Interviewer: The target is a putative thymidylate synthase from an unclassified Synechococcus.

Target sequence: MLQREITLHQRSEAETLLMDFTRAQMTRHYWGEFAGSLQDLGLSAGPQLVATVEGDAVRTRLWIQPHHGTEAYLAEVERWGGRLRMRHCRGERDGVGLVHEDSCPDGWQRIHLN

Starting antibody Fv, numbered sequentially along each chain: VH: QVQLVQSGAEVKKPGASVKLSCKASGYDFNPNSFNWVRQAPGQGLEWIGRILVLFSLPSYAQKFQGRATLTADESTSTAYMELSSLRSEDTAVYFCARRVWGSFGKPKEYWGQGTLVTVSS VL: DIQMTQSPSSLSASVGDRVTITCRASQSISESLNWYQQKPGKAPKLLIYAASKLVSGVPSRFSGSGSGTDFTLTISSLQPEDFATYYCQQSDREPQTFGQGTKVEIK

Predicted structure:
């Protein structure tokens, strides 16, 4: 019961951070270029999440791993053909597969947030 | 300035394992990832895999799945690659590399000096 | 996996020549294309990222262009220190893959 409550809370926090990241990065790129950190976006992972940003001038990714449970999350914003596209993914942290163009890592699922 | 210093050359027999290290030093911070690339004598570059350091989560090219093991020790800023069931075609120089992002996606990229692994009977 | 095909495999050129190396991806990688220079006994050195962006400190005679599947590295006026092997590399998806390399030799 308590473990389930912690897992659901961490999932909610992770999904919120994914949405905030993609929105902020799309806005940032519209006015310039992608930011290289959550701090530069005015964002932070809460104490229940481990998060890192990677990427370059054409693509940025946010990886999230909650402290408890087995889930992990990915957000990506990419310049593709002169436009931005984005995805959110959820999966098992032990089964992280290769990162593919316009799809989630193997074994992960694309999720649709708001 | 960040430097990546790799462990020394290894000579191994077929069927053995080797564990290579790559230590990051300098003023830089923890990397997002370390990549491992090898180059057989006279040949091109081949990506082996990468590890997301904060997550200790590796990803491997299919060819190395099951034989390569990537780990990292954040406290010592060291990445490791172990390759098991060595064959003569594993003879190569093994490089570690990482790309560090500054503001606005302007990268700095660092490569180790390479470690020669020779597999022969 | 995405195959990267470079052309030519090798070339000979004189100091001052314009050198062009091409790289073709088996499927679109948008602009996620890097160019590396490697000299004998050394690790590769990143010259160009995101298809066309020059790494700080790399001479301006190096330039990159292309998007999608077809990419070009150009050296506008070859210098003695430019003879090396050049690799393209896609970083759009994993496994990351390199072209087979282009050896540039001074005549």
């Amino acid at each position: 019961m308590l473990q389930r409550e912690i897992t659901l809370h961490q999932r909610s926090e992770a999904e919120t951070l994914l949405m905030d990241f993609t929105r902020a990065q799309m806005t940032r790129h519209y006015w310039g270029e992608f930011a290289g950190s959550l701090q530069d976006l005015g964002l932070s992972a809460g104490p229940q999440l481990v998060a890192t940003v990677e990427g370059d001038a054409v693509r940025t990714r946010l990886w999230i791993q909650p402290h408890h449970g087995t889930e992990a999350y990915l957000a990506e914003v990419e310049r593709w053909g002169g436009r931005l596209r984005m995805r959110h993914c959820r999966g098992e942290r032990d089964g992280v597969g290769l990162v593919h163009e316009d799809s989630c890592p193997d074994g992960w699922q694309r999720i649709h947030l708001n | 300035q960040v430097q990546l210093v790799q462990s020394g050359a290894e000579v191994k027999k077929p069927g053995a394992s080797v564990k290579l290290s790559c230590k990051a030093s300098g003023y830089d911070f923890n990397p997002n990832s370390f990549n491992w690339v090898r180059q057989a004598p006279g040949q091109g570059l081949e990506w082996i895999g990468r590890i997301l350091v904060l997550f200790s989560l590796p990803s491997y090219a299919q060819k190395f799945q099951g034989r390569a093991t990537l780990t990292a020790d954040e406290s010592t800023s060291t990445a490791y690659m172990e390759l098991s069931s060595l064959r003569s075609e594993d003879t190569a120089v093994y490089f570690c590399a990482r790309r560090v992002w500054g503001s606005f996606g302007k990268p700095k990229e660092y490569w180790g000096q390479g470690t020669l692994v020779t597999v022969s009977s | 996996d995405i195959q990267m095909t470079q052309s030519p495999s090798s070339l000979s050129a004189s100091v001052g020549d314009r050198v062009t190396i091409t790289c073709r991806a088996s499927q679109s990688i948008s602009e996620s294309l890097n160019w590396y220079q490697q000299k004998p006994g050394k690790a590769p050195k990143l010259l160009i990222y995101a298809a066309s962006k020059l790494v700080s400190g790399v001479p301006s005679r190096f330039s990159g262009s292309g998007s999608g599947t077809d990419f070009t590295l150009t050296i506008s006026s070859l210098q003695p220190e430019d003879f090396a092997t050049y690799y393209c590399q896609q970083s759009d998806r994993e496994p990351q893959t390199f072209g087979q390399g282009t050896k540039v030799e001074i005549k």

Designer: Every structure and outcome here is computed, so stronger or weaker refers to a predicted interface and never to a measured affinity.

Interviewer: What happens with VH F55D and VL R93K?

Designer: The modelled interaction gets much weaker, and no reliable pose emerges. In the starting design, VH F55 in CDR-H2 rests against target V50, W63, I64 and Q65, while VL R93 in CDR-L3 forms a salt bridge with target E101. Lysine keeps that positive charge, so I suspect the aspartate, which would bring charge to a largely hydrophobic patch. The pairing leaves that unproven, and both changes are dropped.

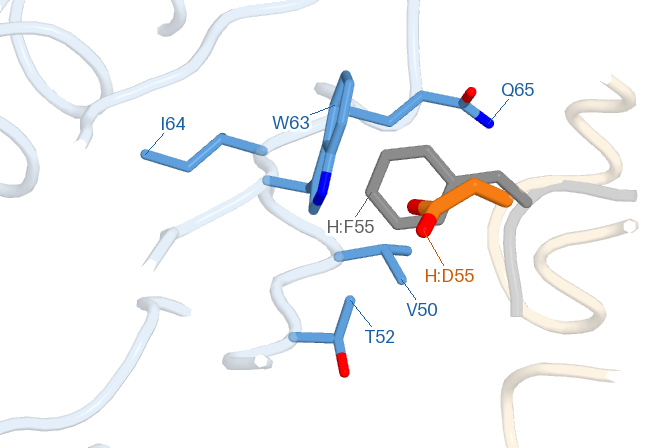
VH F55D laid onto the earlier pose near target V50, W63 and Q65, with the old side chain gray, the new one orange and target residues blue. Only one of the repeated predictions is pictured each time, with dashes for its possible hydrogen bonds; a bond that most other predictions lack is treated as absent in the text.

Interviewer: And VH F55L/W101F?

Designer: This strengthens the modelled interaction and becomes the parent sequence. VH L55 stays hydrophobic and lies against target T52, W63 and Q65. In CDR-H3, VH F101 gives up tryptophan's hydrogen bond to the target G55 backbone, but still covers target G55 and D56 and adds G36. VH R99 also gains a salt bridge with target D56. The smaller side chains may let both loops settle better, though neither can take sole credit.

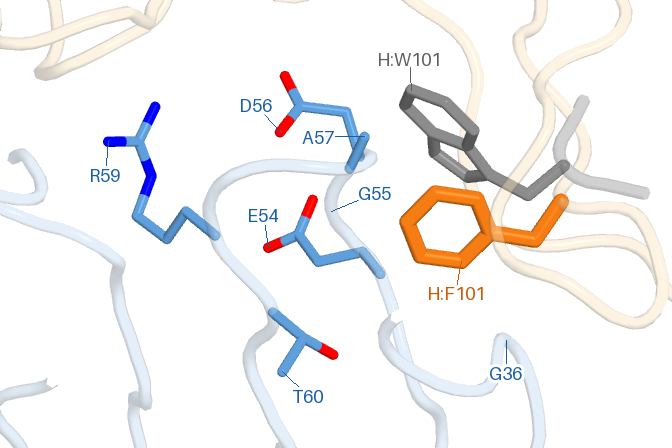
VH W101F beside target G36, G55 and D56.

Interviewer: How about VH N32Q/R99H with VL D92S/E94Q?

Designer: The modelled interaction gets stronger, and all four changes carry forward. VL S92 keeps the backbone hydrogen bond to target R59, losing a salt bridge there but also removing a negative charge near target E78. VH H99 trades the bridge to target D56 for a hydrogen bond to the G55 backbone. VH Q32 and VL Q94 lose their predecessors' backbone bonds to target V53 and V99. Elsewhere, VH R50 pairs with target E54, and VH L52 gains packing. Less repulsion and these new contacts may outweigh the losses.

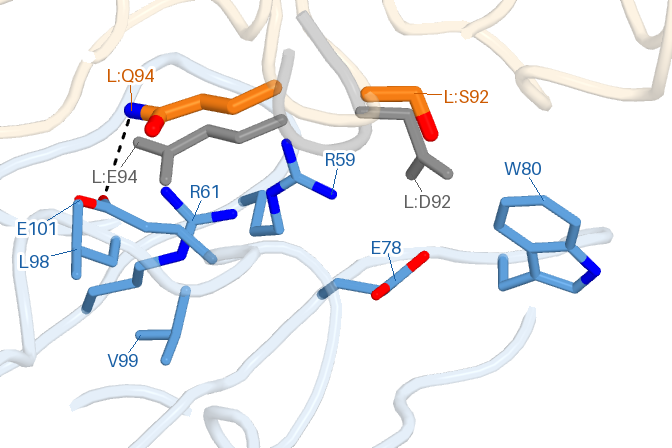
VL D92S/E94Q with target R59, E78, L98 and V99.

Interviewer: What do VH N30K and VL S30V do?

Designer: The modelled interaction is about the same, so the parent sequence stays. VH position 30, in CDR-H1, hardly reaches the target with either residue. In CDR-L1, VL S30 hydrogen-bonds to the backbone of target R79 and G81 and touches W80. Valine has no hydroxyl and leans on target V58 instead, perhaps an even exchange.

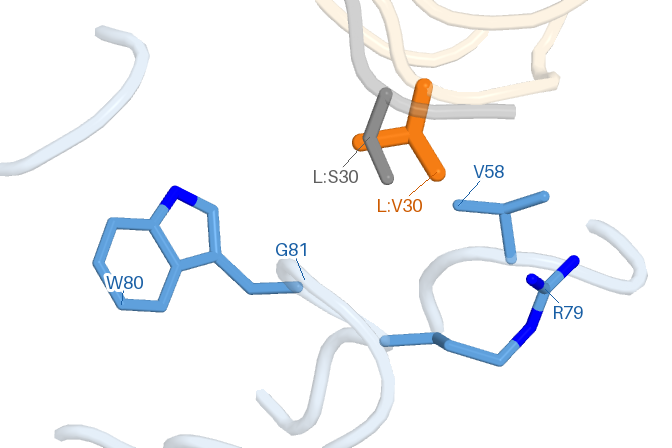
VL S30V near target V58, R79, W80 and G81.

Interviewer: Next is VH F104Y/G105T with VL S28F/Q94S.

Designer: There is no real change in the modelled interaction, and none is kept. VL F28 touches target G81 as well as W80, which serine already reaches. VH T105 loses glycine's backbone hydrogen bond to target E33, while VH 104 and VL 94 contribute little before or after. The added ring brings no net benefit in this combination.

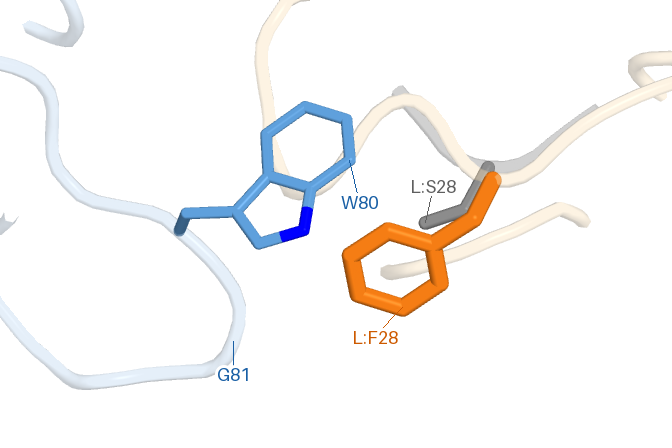
VL S28F beside target W80 and G81.

Interviewer: What about VH L57F/F101M?

Designer: The modelled interaction holds level, leaving the parent sequence in place. VH F57 extends leucine's contacts with target W63 and V96 to Q65, A72 and R93. But VH M101 touches only target D56, whereas the flat phenyl ring also covers A35, G36, G55 and A57. A gain in one loop may cancel a loss in the other.

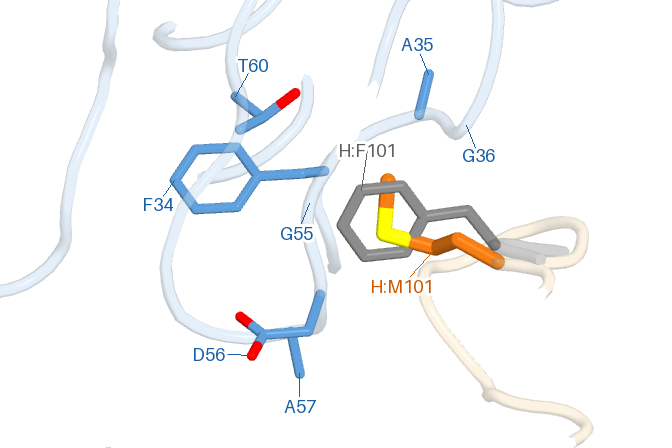
VH F101M with target A35, G36, G55, D56 and A57.

Interviewer: And VL R93S alone?

Designer: It makes the modelled interaction stronger and joins the parent sequence. By now the arginine has lost its original salt bridge and only grazes target R59 and D102. Serine fits against target H100 and E101 and hydrogen-bonds to the E101 backbone. Its neighbour, VL Q94, gains hydrogen bonds to target V99 and H100. I infer that a short side chain lets CDR-L3 lie closer to this target loop.

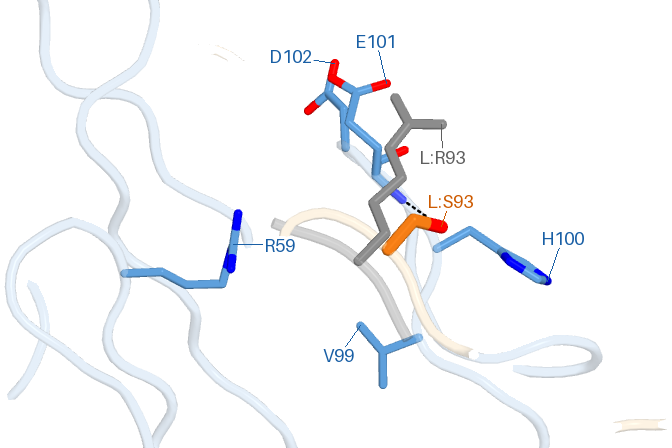
VL R93S beside target V99, H100 and E101.

Interviewer: Where do VH L55I and VL Q94E leave things?

Designer: The modelled interaction is essentially unchanged, and neither is adopted. VH I55 keeps the packing on target V50, T52, W63 and Q65, but loses the A51 contact and a backbone bond to Q65. The bridge between VH R50 and target E54 also goes. VL E94 reproduces glutamine's contacts with target L98, V99 and H100, several of which use the binder's backbone and may depend little on charge.

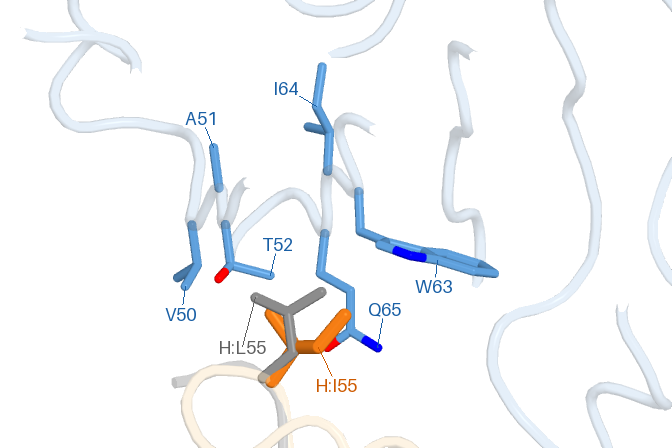
VH L55I among target V50, T52, W63 and Q65.

Interviewer: What follows from VH L54I/F104G?

Designer: A stronger modelled interaction, so both enter the parent sequence. VH F104 only brushes target R28 and E33, whereas glycine makes a backbone hydrogen bond to E33. VH I54 touches target T52 more lightly than leucine does, and VH H99 shifts from bonding with target G55 to packing on D56. Glycine's flexibility may help CDR-H3 approach, although its effect is not isolated.

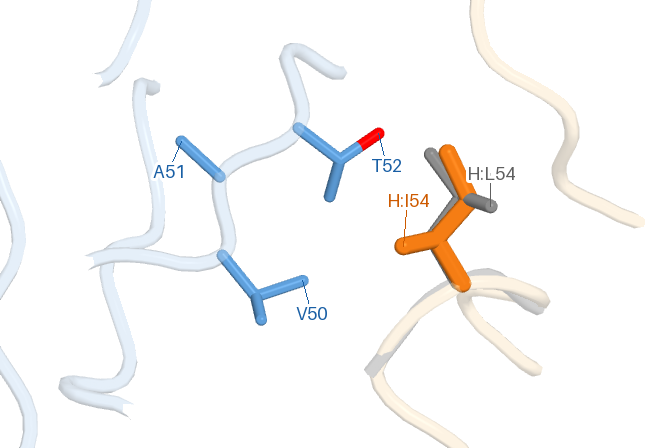
VH L54I near target V50, A51 and T52.

Interviewer: How does VH H99R with VL Q94E fare?

Designer: The modelled interaction gets weaker, and the parent sequence stands. VH R99 forms a salt bridge with target D56, but VH R50 loses its bridge to target E54, and VH L52 loses its packing on T52 and E54. VL E94 again keeps glutamine's contacts. Since that change is tolerated in its earlier pairing, arginine is the likelier cause, despite its favorable charge.

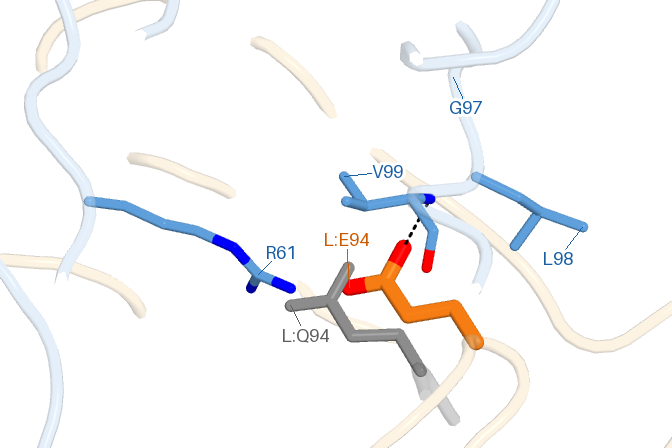
VL Q94E beside target R61, L98 and V99.

Interviewer: And VH P31A with VL S91D?

Designer: Together they weaken the modelled interaction and are discarded. VH 31 has almost no target contact either way. VL S91, in CDR-L3, hydrogen-bonds to target D56, and aspartate replaces that bond with two negative charges close together, though the backbone bond to target R59 survives. Repulsion is a plausible cause, but losing proline could also alter CDR-H1.

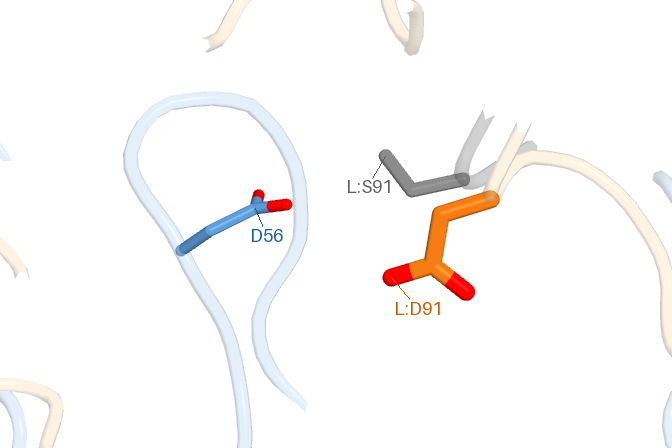
VL S91D next to target D56.

Interviewer: What does VH F101L/G104S give?

Designer: The modelled interaction comes out weaker, so neither stays. VH F101 spreads over target A35, G36, E54, G55, D56 and T60, while leucine reaches only F34, G36 and D56. VH S104 loses glycine's backbone bond to target E33. A new salt bridge from VL K53 to target E33 apparently cannot make up for these losses.

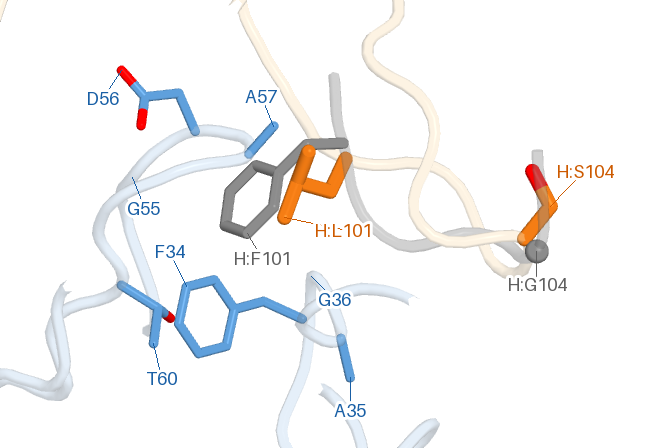
VH F101L/G104S with target F34, A35, G36, G55 and D56.

Interviewer: How about VH L55V/H99R?

Designer: This leaves the modelled interaction weaker, and the parent sequence is retained. The shorter VH V55 gains a backbone bond to target Q65 but no longer reaches W63. VH R99 scarcely meets target D56 this time, and VH F101 loses contact with target E54. Either change could be responsible, though both rounds that restore this arginine lose ground.

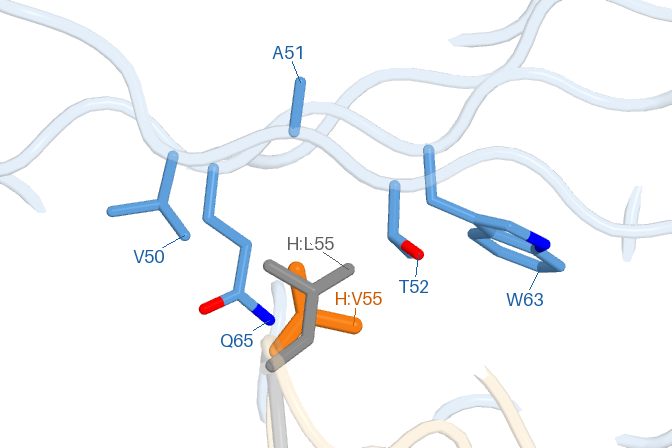
VH L55V near target V50, T52, W63 and Q65.

Interviewer: And VL S93D?

Designer: The modelled interaction stays much as it is, so serine remains. Aspartate makes the same hydrogen bonds to target H100 and the E101 backbone, and packs on both. Even beside a glutamate, its charge has no evident cost, suggesting that a short polar side chain matters more here than charge.

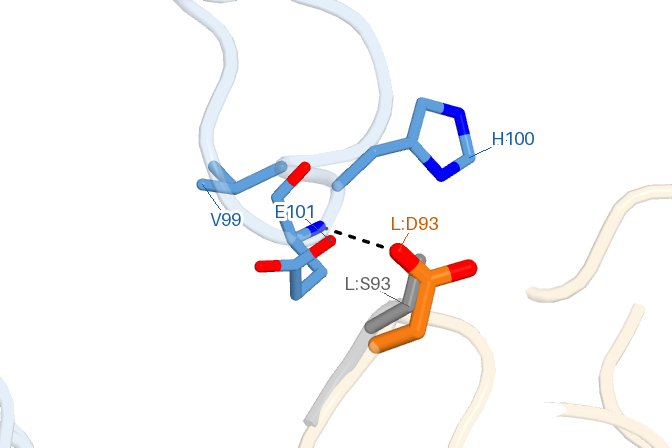
VL S93D beside target V99, H100 and E101.

Interviewer: Which design comes out best overall?

Designer: The parent sequence from round nine, carrying VH N32Q/L54I/F55L/R99H/W101F/F104G and VL D92S/R93S/E94Q. Its modelled interaction is much stronger than the starting design's, and its interface is confidently predicted.

Its sequence is: VH: QVQLVQSGAEVKKPGASVKLSCKASGYDFNPQSFNWVRQAPGQGLEWIGRILVILSLPSYAQKFQGRATLTADESTSTAYMELSSLRSEDTAVYFCARHVFGSGGKPKEYWGQGTLVTVSS VL: DIQMTQSPSSLSASVGDRVTITCRASQSISESLNWYQQKPGKAPKLLIYAASKLVSGVPSRFSGSGSGTDFTLTISSLQPEDFATYYCQQSSSQPQTFGQGTKVEIK

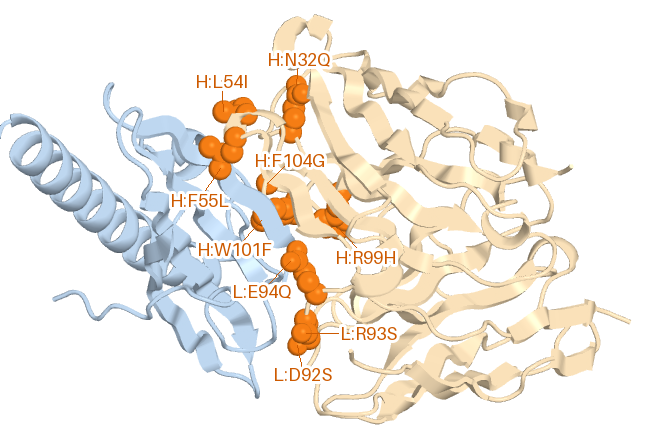
The whole final complex, with the target pale blue, the binder pale orange and side chains that differ from the start as orange spheres.

Interviewer: So what does this target want from a binder?

Designer: The predictions favor hydrophobic side chains at VH 52, 55 and 57 around target W63, with leucine or isoleucine at VH 55 long enough to reach it. They favor phenylalanine at VH 101, lying across target G36 and G55, histidine at VH 99 against D56, and glycine at VH 104 near E33. VH R50 and VL E31 supply salt bridges to target E54 and R79, while VL S28 and S30 meet W80.

In CDR-L3, they favor serine at VL 91 to bond with target D56, a short polar residue at VL 93, and glutamine or glutamate at VL 94 along target L98 to H100.

The clearest thing to avoid is arginine at VL 93, where serine alone improves the prediction. Evidence from paired changes also argues against aspartate at VH 55 or VL 91, valine at VH 55, restoring arginine at VH 99, and giving up the ring at VH 101.